A binder for this site faces a mixed chemical problem. The surface is built largely of strands and loops, where small and hydrophobic side chains lie beside acidic groups and exposed backbone. Covering the greasy parts displaces water favorably, but any polar group buried along the way needs a new partner. The target is an F5/8 type C domain-containing protein from a Nitrosopumilaceae archaeon, and the binder is a 69-residue minibinder. All structures and outcomes here are computed predictions, untested by experiment.

Target sequence: MGGLALLRDVGAYIKAAIGSIPLSSLGGAAVNGPAINRLGFDSCVLHTAGGSATGSPTAQTLDAKLQESADGSTAWTDITGAAITQITADDSEAQVDVDLSGVKKFIRVVQTVVLTAGTSPEWPVSSVVILGGASQVPA

Starting binder: SYFIAKIFEYKYRDGDIEIIIEIYEQDDGKYALQIFEIVDGEETQLSDVPYKSKAKAEETARTLAENLN

In silico complex, binder last:
Amino acid sequence: MGGLALLRDVGAYIKAAIGSIPLSSLGGAAVNGPAINRLGFDSCVLHTAGGSATGSPTAQTLDAKLQESADGSTAWTDITGAAITQITADDSEAQVDVDLSGVKKFIRVVQTVVLTAGTSPEWPVSSVVILGGASQVPA
Amino acid sequence: SYFIAKIFEYKYRDGDIEIIIEIYEQDDGKYALQIFEIVDGEETQLSDVPYKSKAKAEETARTLAENLN
């Protein structure tokens, strides 16, 4: 009965909340974004982009995923299926739609950039979280 | 780098939150895609990503705008 209403227009109640946007000139280490209180939203989009790398790296990878926590500070664990397809080129983006039903109160982006070779390579990157699927109908 | 021109702007507003997505052409030939959040008049820059390709910057900006609608 209510399934049709729940399926027809998740995007009609999009509210933006922005995750970590680290600029990484260094490879390897994951960077954790700020805690995002997702209460009131049953879905989100994780959108990640990589711009123009400098320093002529021979390979570049950008990974991003969401984690959840009950208190927004500790015990962060990965949310199943909440990872982008890896980005491997300049001027590129990827995104993933995430079902937040049953996910804990707080979520965060975890972003990892690896640059191979080159001379002091840098790659400006961005991840954002766009909350949607509001649990209540906005006016 | 100095900005020469704003070539793209999209504004999204929901209650007391405003998101602004802009692309600025830079004097080095790149295109900076910038995202701002405004809450109660307080602006925070969330992202600044320079692109080599104008078309790719515009594509990314449109995807972000579509996600906000």

In the starting model, the binder's fourth strand runs past target Ser52 and Pro124 to Ser126, the following loop meets Asp90 and Asp91, and its helix lies across Glu93, His47, Gln95 and Ile130. Each step mutates the parent sequence, meaning the best design so far. Mutations always refer to the binder.

## Step 1: Strands and helix

Is the target expected to be bound less tightly after I35V/V49I/L64F?

Prediction: Yes, much less tightly. On the third strand, Val35 loses a faint contact with target Val128. On the fourth, Ile49 adds target Pro124 to its existing partners, Val125 and Ser126, while helix residue Phe64 reaches beyond target His47 to Val128 and Ile130. The extra contacts do not explain the loss, and no single mutation can be blamed.

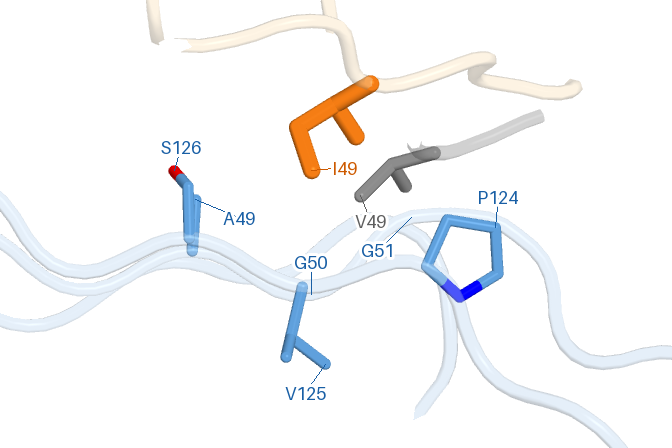
V49I beside target Pro124, Val125 and Ser126, with the old side chain in gray, the new one in orange and target residues in blue. Each close-up shows one of several predicted models, with close polar atoms joined by dashes; the discussion ignores those that don't recur across predictions.

## Step 2: Positions 50, 59 and 67

Does P50E/E59R/N67A make the modelled binder stick better?

Prediction: No, it makes binding far worse. Glu50 keeps the backbone hydrogen bond to target Ser52 but loses proline's contact with Pro124. In the helix, Arg59 removes a like-charge pairing with target Glu93, yet hardly reaches it. Ala67 gives up the hydrogen bond to target Gln95 and most contact with Ile130, so a poorly filled space there may contribute.

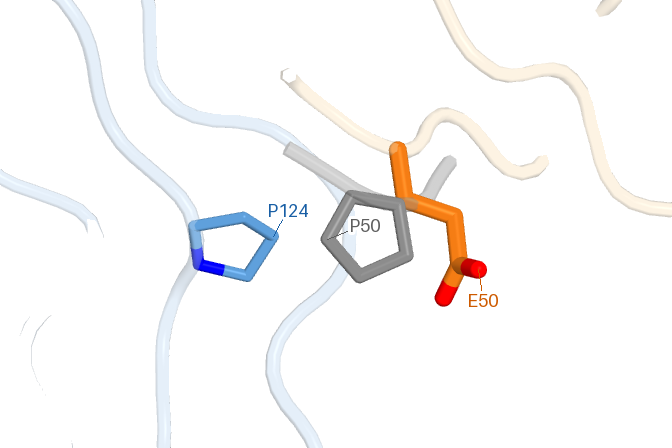
P50E next to target Pro124.

## Step 3: Three strand positions

Does I17L/E37D/P50R undermine the parent sequence's predicted binding?

Prediction: No, it keeps pace. Leu17 gains contact with target Tyr13, and Asp37 grazes Ile14. Arg50 loses target Pro124 but retains the backbone bond to Ser52. The pose shifts, bringing binder Tyr51 against target Gly51. Proline's packing thus seems dispensable, at least in this combination.

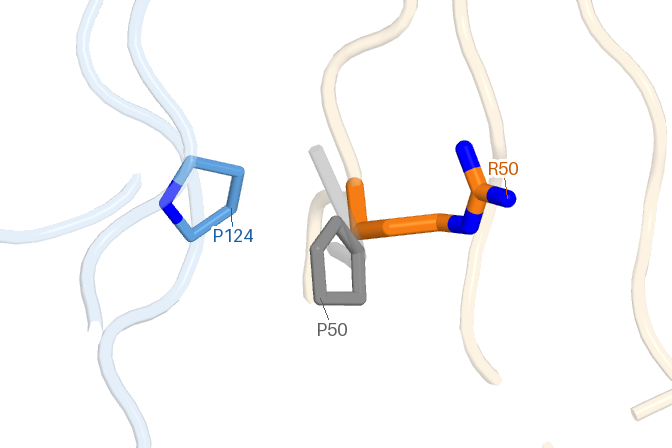
P50R next to target Pro124.

## Step 4: The last residue

Is the N69K variant modelled as a tighter or a looser binder than the parent sequence?

Prediction: Neither. This terminal position makes no lasting target contact as asparagine or lysine, so the added charge probably faces water. A new contact between binder Tyr12 and target Ala12 brings no evident benefit.

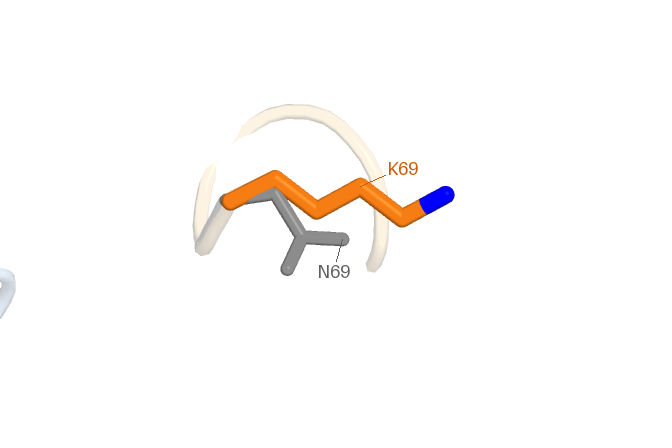
N69K, with the old binder overlaid on the new pose and no target residue near enough to draw.

## Step 5: A helix charge

Does E59Q raise the computed affinity?

Prediction: No, it stays about the same. Binder Glu59 sits near target Glu93, and neutral glutamine removes that like-charge pairing while only brushing the acid. The repulsion is presumably weak, perhaps screened by water.

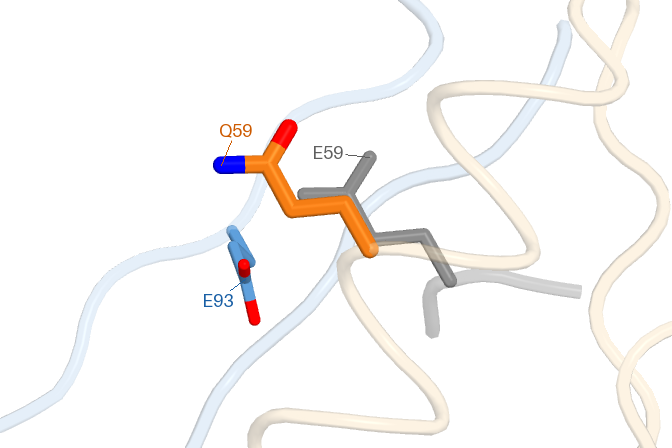
E59Q near target Glu93.

## Step 6: The helix end

With L68R, is the binder expected to become less sticky toward the target?

Prediction: Yes, far less sticky. Binder Leu68 rests on target Ile130, a natural pairing of hydrocarbon side chains. Arginine loses that contact and merely grazes target Ala12 as the pose shifts. This suggests that the helix end needs a hydrophobic anchor.

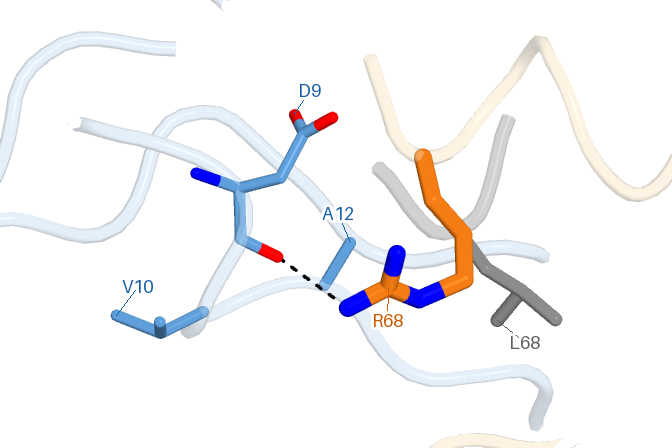
L68R with target Asp9, Val10 and Ala12, the old binder overlaid on the new pose.

## Step 7: Position 51

Will the modelled grip on the target loosen after Y51K?

Prediction: Yes, greatly. Binder Tyr51, on the fourth strand, lies against target Asp91. Lysine might seem a good partner for an acid, but the variant has no reliable pose, so its contacts cannot be read. A broad ring probably suits this surface better than a flexible, charged chain.

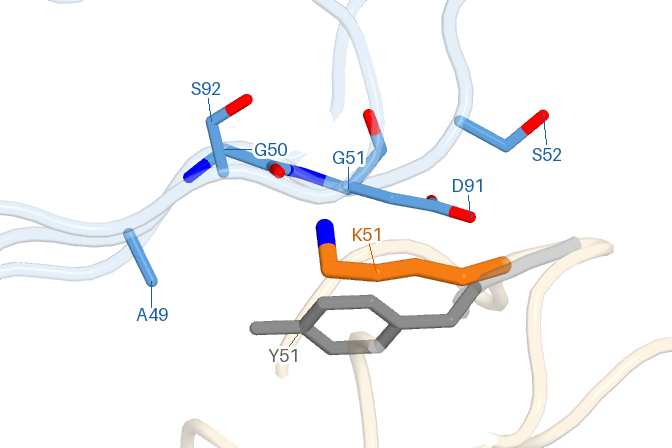
Y51K overlaid on the earlier pose, among target Gly50, Ser52, Asp91 and Ser92.

## Step 8: Position 67

Does N67I improve predicted binding?

Prediction: Yes, it does. In the helix, Asn67 hydrogen-bonds to target Gln95 and touches Ile130. Isoleucine gives up the bond, keeps target Ile130 and adds Val45. Covering these hydrophobic residues appears to be worth more than the polar bond, something the small alanine of step 2 could hardly do. N67I joins the parent sequence.

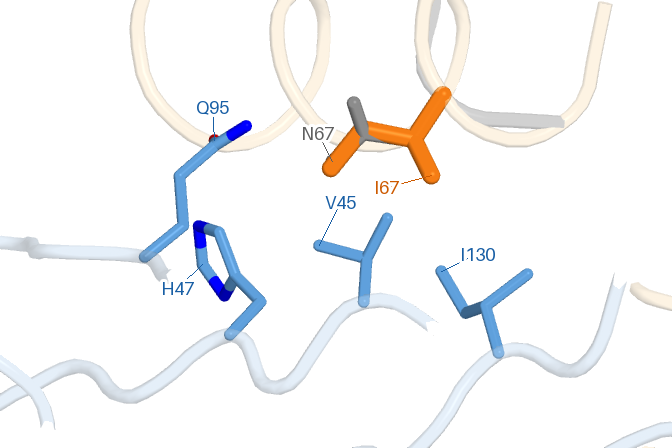
N67I with target Val45, His47, Gln95 and Ile130, the old binder overlaid on the new pose.

## Step 9: Fourth strand and mid-helix

Does D48L/T60K/T63Q undercut what the parent sequence achieves in the model?

Prediction: Yes, severely. In the parent sequence, Asp48 only skims target Ser20, while Thr60 and Thr63 both sit against target Glu93, with Thr63 hydrogen-bonded to it. The variant finds no dependable pose. Longer side chains may not fit where the threonines lie, though D48L could also be responsible.

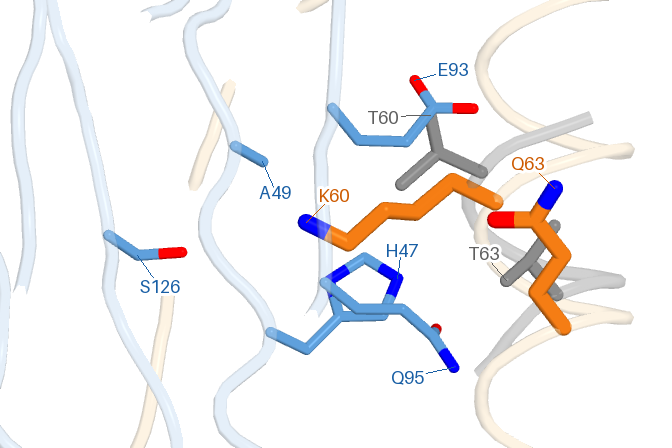
T60K/T63Q near target His47, Glu93 and Gln95.

## Step 10: Positions 37, 51 and 65

Relative to the parent sequence, does E37Q/Y51F/A65V give tighter or looser computed binding?

Prediction: Tighter. Phe51 keeps the ring against target Asp91 without tyrosine's hydroxyl. Gln37 exchanges a glancing contact with target Lys15 for one with Ile14, and helix position 65 has no steady partner before or after. Dropping the hydroxyl may make the ring easier to bury, but the mutations share the credit. All three enter the parent sequence.

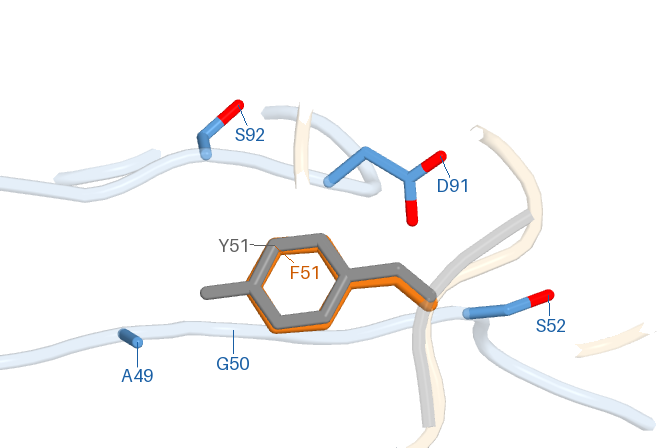
Y51F among target Ala49, Gly50, Ser52 and Asp91.

## Step 11: Third and fourth strands

Is I35V/D48N/F51Y predicted to bind the target better?

Prediction: No, it binds far worse. Val35 loses the light touch on target Val128, position 48 stays free of stable contacts, and Tyr51 still meets target Asp91. The pose shifts, and binder Thr63 loses both its hydrogen bond and its packing with target Glu93. I35V also features in the large loss of step 1, making it a suspect alongside the restored hydroxyl.

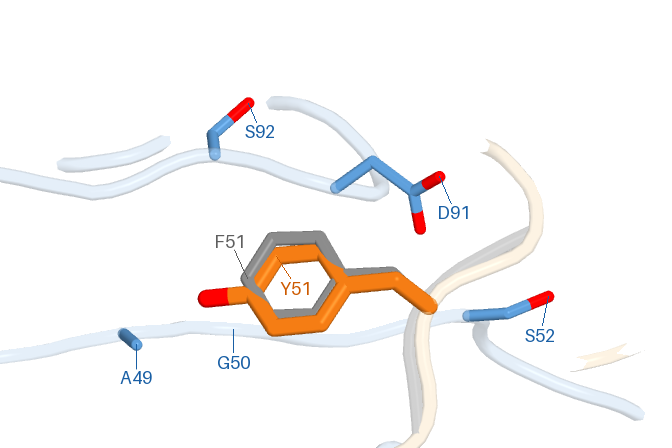
F51Y among target Ala49, Gly50, Ser52 and Asp91.

## Step 12: Three acidic residues

Does D40N/D48N/E59R leave the modelled binder less sticky?

Prediction: No, about equally sticky. Loop position 40 remains out of contact, Asn48 brushes target Pro22, and Arg59 comes only marginally into contact with target Glu93. These acids seem peripheral, which makes D48N and E59R less likely causes of the losses in steps 11 and 2.

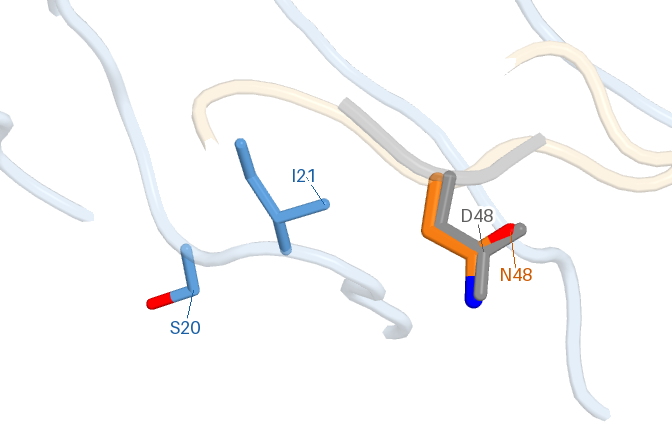
D48N near target Ser20 and Ile21.

## Step 13: Early in the helix

Is the target likely to be held less tightly after K56Y?

Prediction: Yes, less tightly. Tyrosine lies against target Asp91 as lysine does, but brings no positive charge. Binder Lys30 gains a hydrogen bond to target Ser52 and Phe51 reaches Gly51, yet Thr63 loses its hold on target Glu93. The bulky ring may nudge the helix out of place, and the lost charge may matter beside these acids.

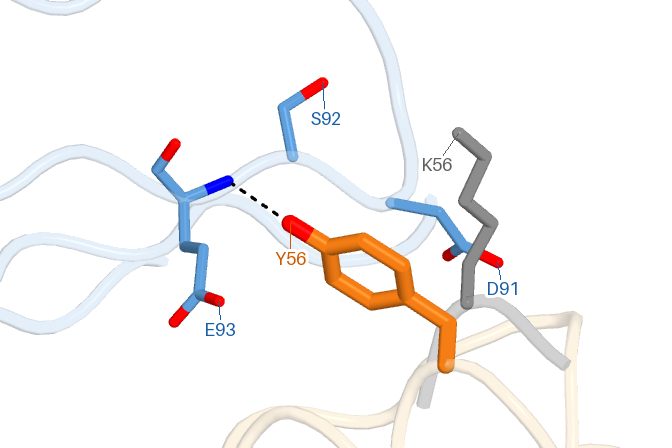
K56Y with target Asp91, Ser92 and Glu93.

## Step 14: The first strand

Does Y12F help the binder stick in the model?

Prediction: No, binding stays roughly where it was. Neither ring makes a persistent target contact from this position, so the hydroxyl probably has little to do at the interface.

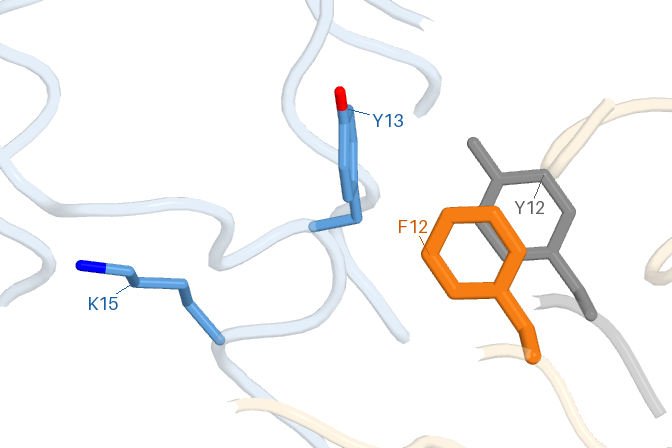
Y12F near target Tyr13 and Lys15.

## Step 15: Strand, loop and helix

Does Y12F/K52A/L64V erode the parent sequence's expected affinity?

Prediction: No, it holds level. Position 12 remains without a steady partner, and the smaller Val64 still reaches target His47. In the loop, Ala52 retains the hydrogen bond to target Asp91, which uses the binder's backbone. The starting design's salt bridge from Lys52 to target Asp90 is already absent in the parent sequence, so shortening the lysine probably costs little.

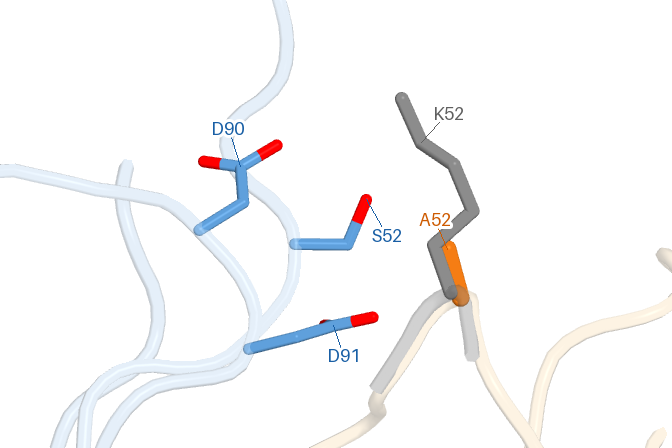
K52A with target Ser52, Asp90 and Asp91.

## Step 16: Position 63

Is the T63F variant expected to be a tighter or a looser binder?

Prediction: Looser. Phenylalanine still contacts target Glu93 but cannot replace threonine's hydrogen bond. Binder Tyr12 gains contact with target Ile14, and binder Glu59 no longer sits close to Glu93, yet neither change compensates. As in steps 11 and 13, the loss coincides with a broken bond from position 63, suggesting that the acid favors a small hydrogen-bond donor.

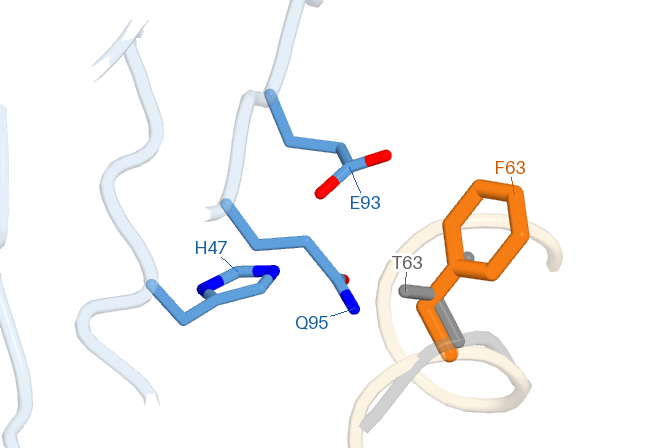
T63F among target His47, Glu93 and Gln95.

## Step 17: Position 46

Does L46Q strengthen computed binding?

Prediction: No, it is essentially unchanged. From the fourth strand, glutamine leans on target Ala16 just as leucine does. This contact apparently accepts either a polar or a hydrophobic side chain of similar size.

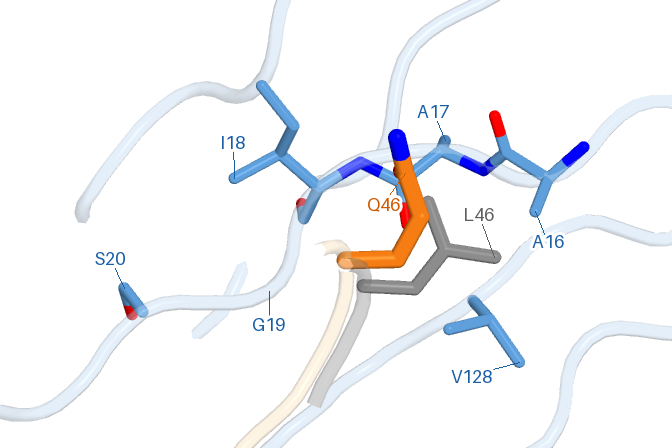
L46Q beside target Ala16, Ala17 and Ile18.

## Step 18: Position 12

With Y12E, does the binder lose predicted stickiness?

Prediction: No, it is about as sticky as before. Target Lys15 is nearby, but glutamate forms no lasting contact with it, and tyrosine has no steady partner either. A nearby opposite charge does not guarantee a salt bridge.

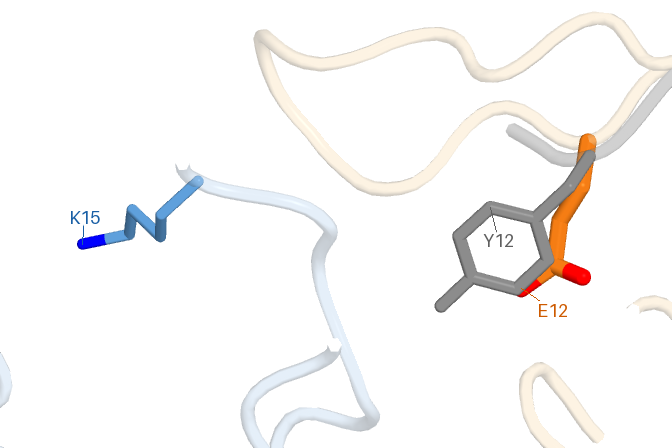
Y12E near target Lys15.

## What the target favors

The best design is the one from step 10, carrying E37Q/Y51F/A65V/N67I. It is predicted to bind far better than the starting design, with a confidently modelled interface.

Final binder: SYFIAKIFEYKYRDGDIEIIIEIYEQDDGKYALQIFQIVDGEETQLSDVPFKSKAKAEETARTLVEILN

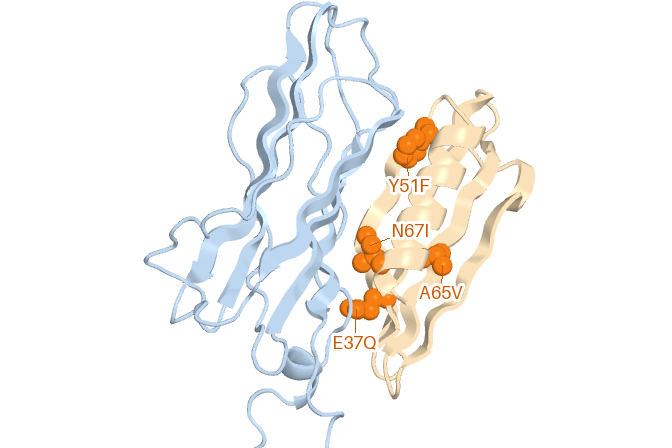
The final complex, with the target in pale blue, the binder in pale orange and side chains that differ from the start as orange spheres.

The predictions favor hydrophobic side chains at the end of the binder's helix. Ile67 covers target Val45, His47, Gln95 and Ile130, while Leu68 also rests on Ile130. Leu64 meets target His47, and valine is tolerated there in combination. Mid-helix, the models favor compact threonines at 60 and 63 against target Glu93, especially the hydrogen bond from Thr63, and lysine over tyrosine at 56.

Along the binder's fourth strand, Ser47 hydrogen-bonds to target Ser126, Val49 lies on Val125 and Ser126, and an aromatic ring at 51, phenylalanine in the best design, meets Asp91. The binder's backbone does the rest, bonding from position 50 to target Ser52 and from 52 and 53 to Asp91.

The predictions argue against arginine at binder position 68, lysine at 51 and large rings at 56 or 63, and they suggest caution about shortening Ile35 or Ile67. Positions 12, 46, 59 and 69 accept the mutations tried on them singly, with no expected gain.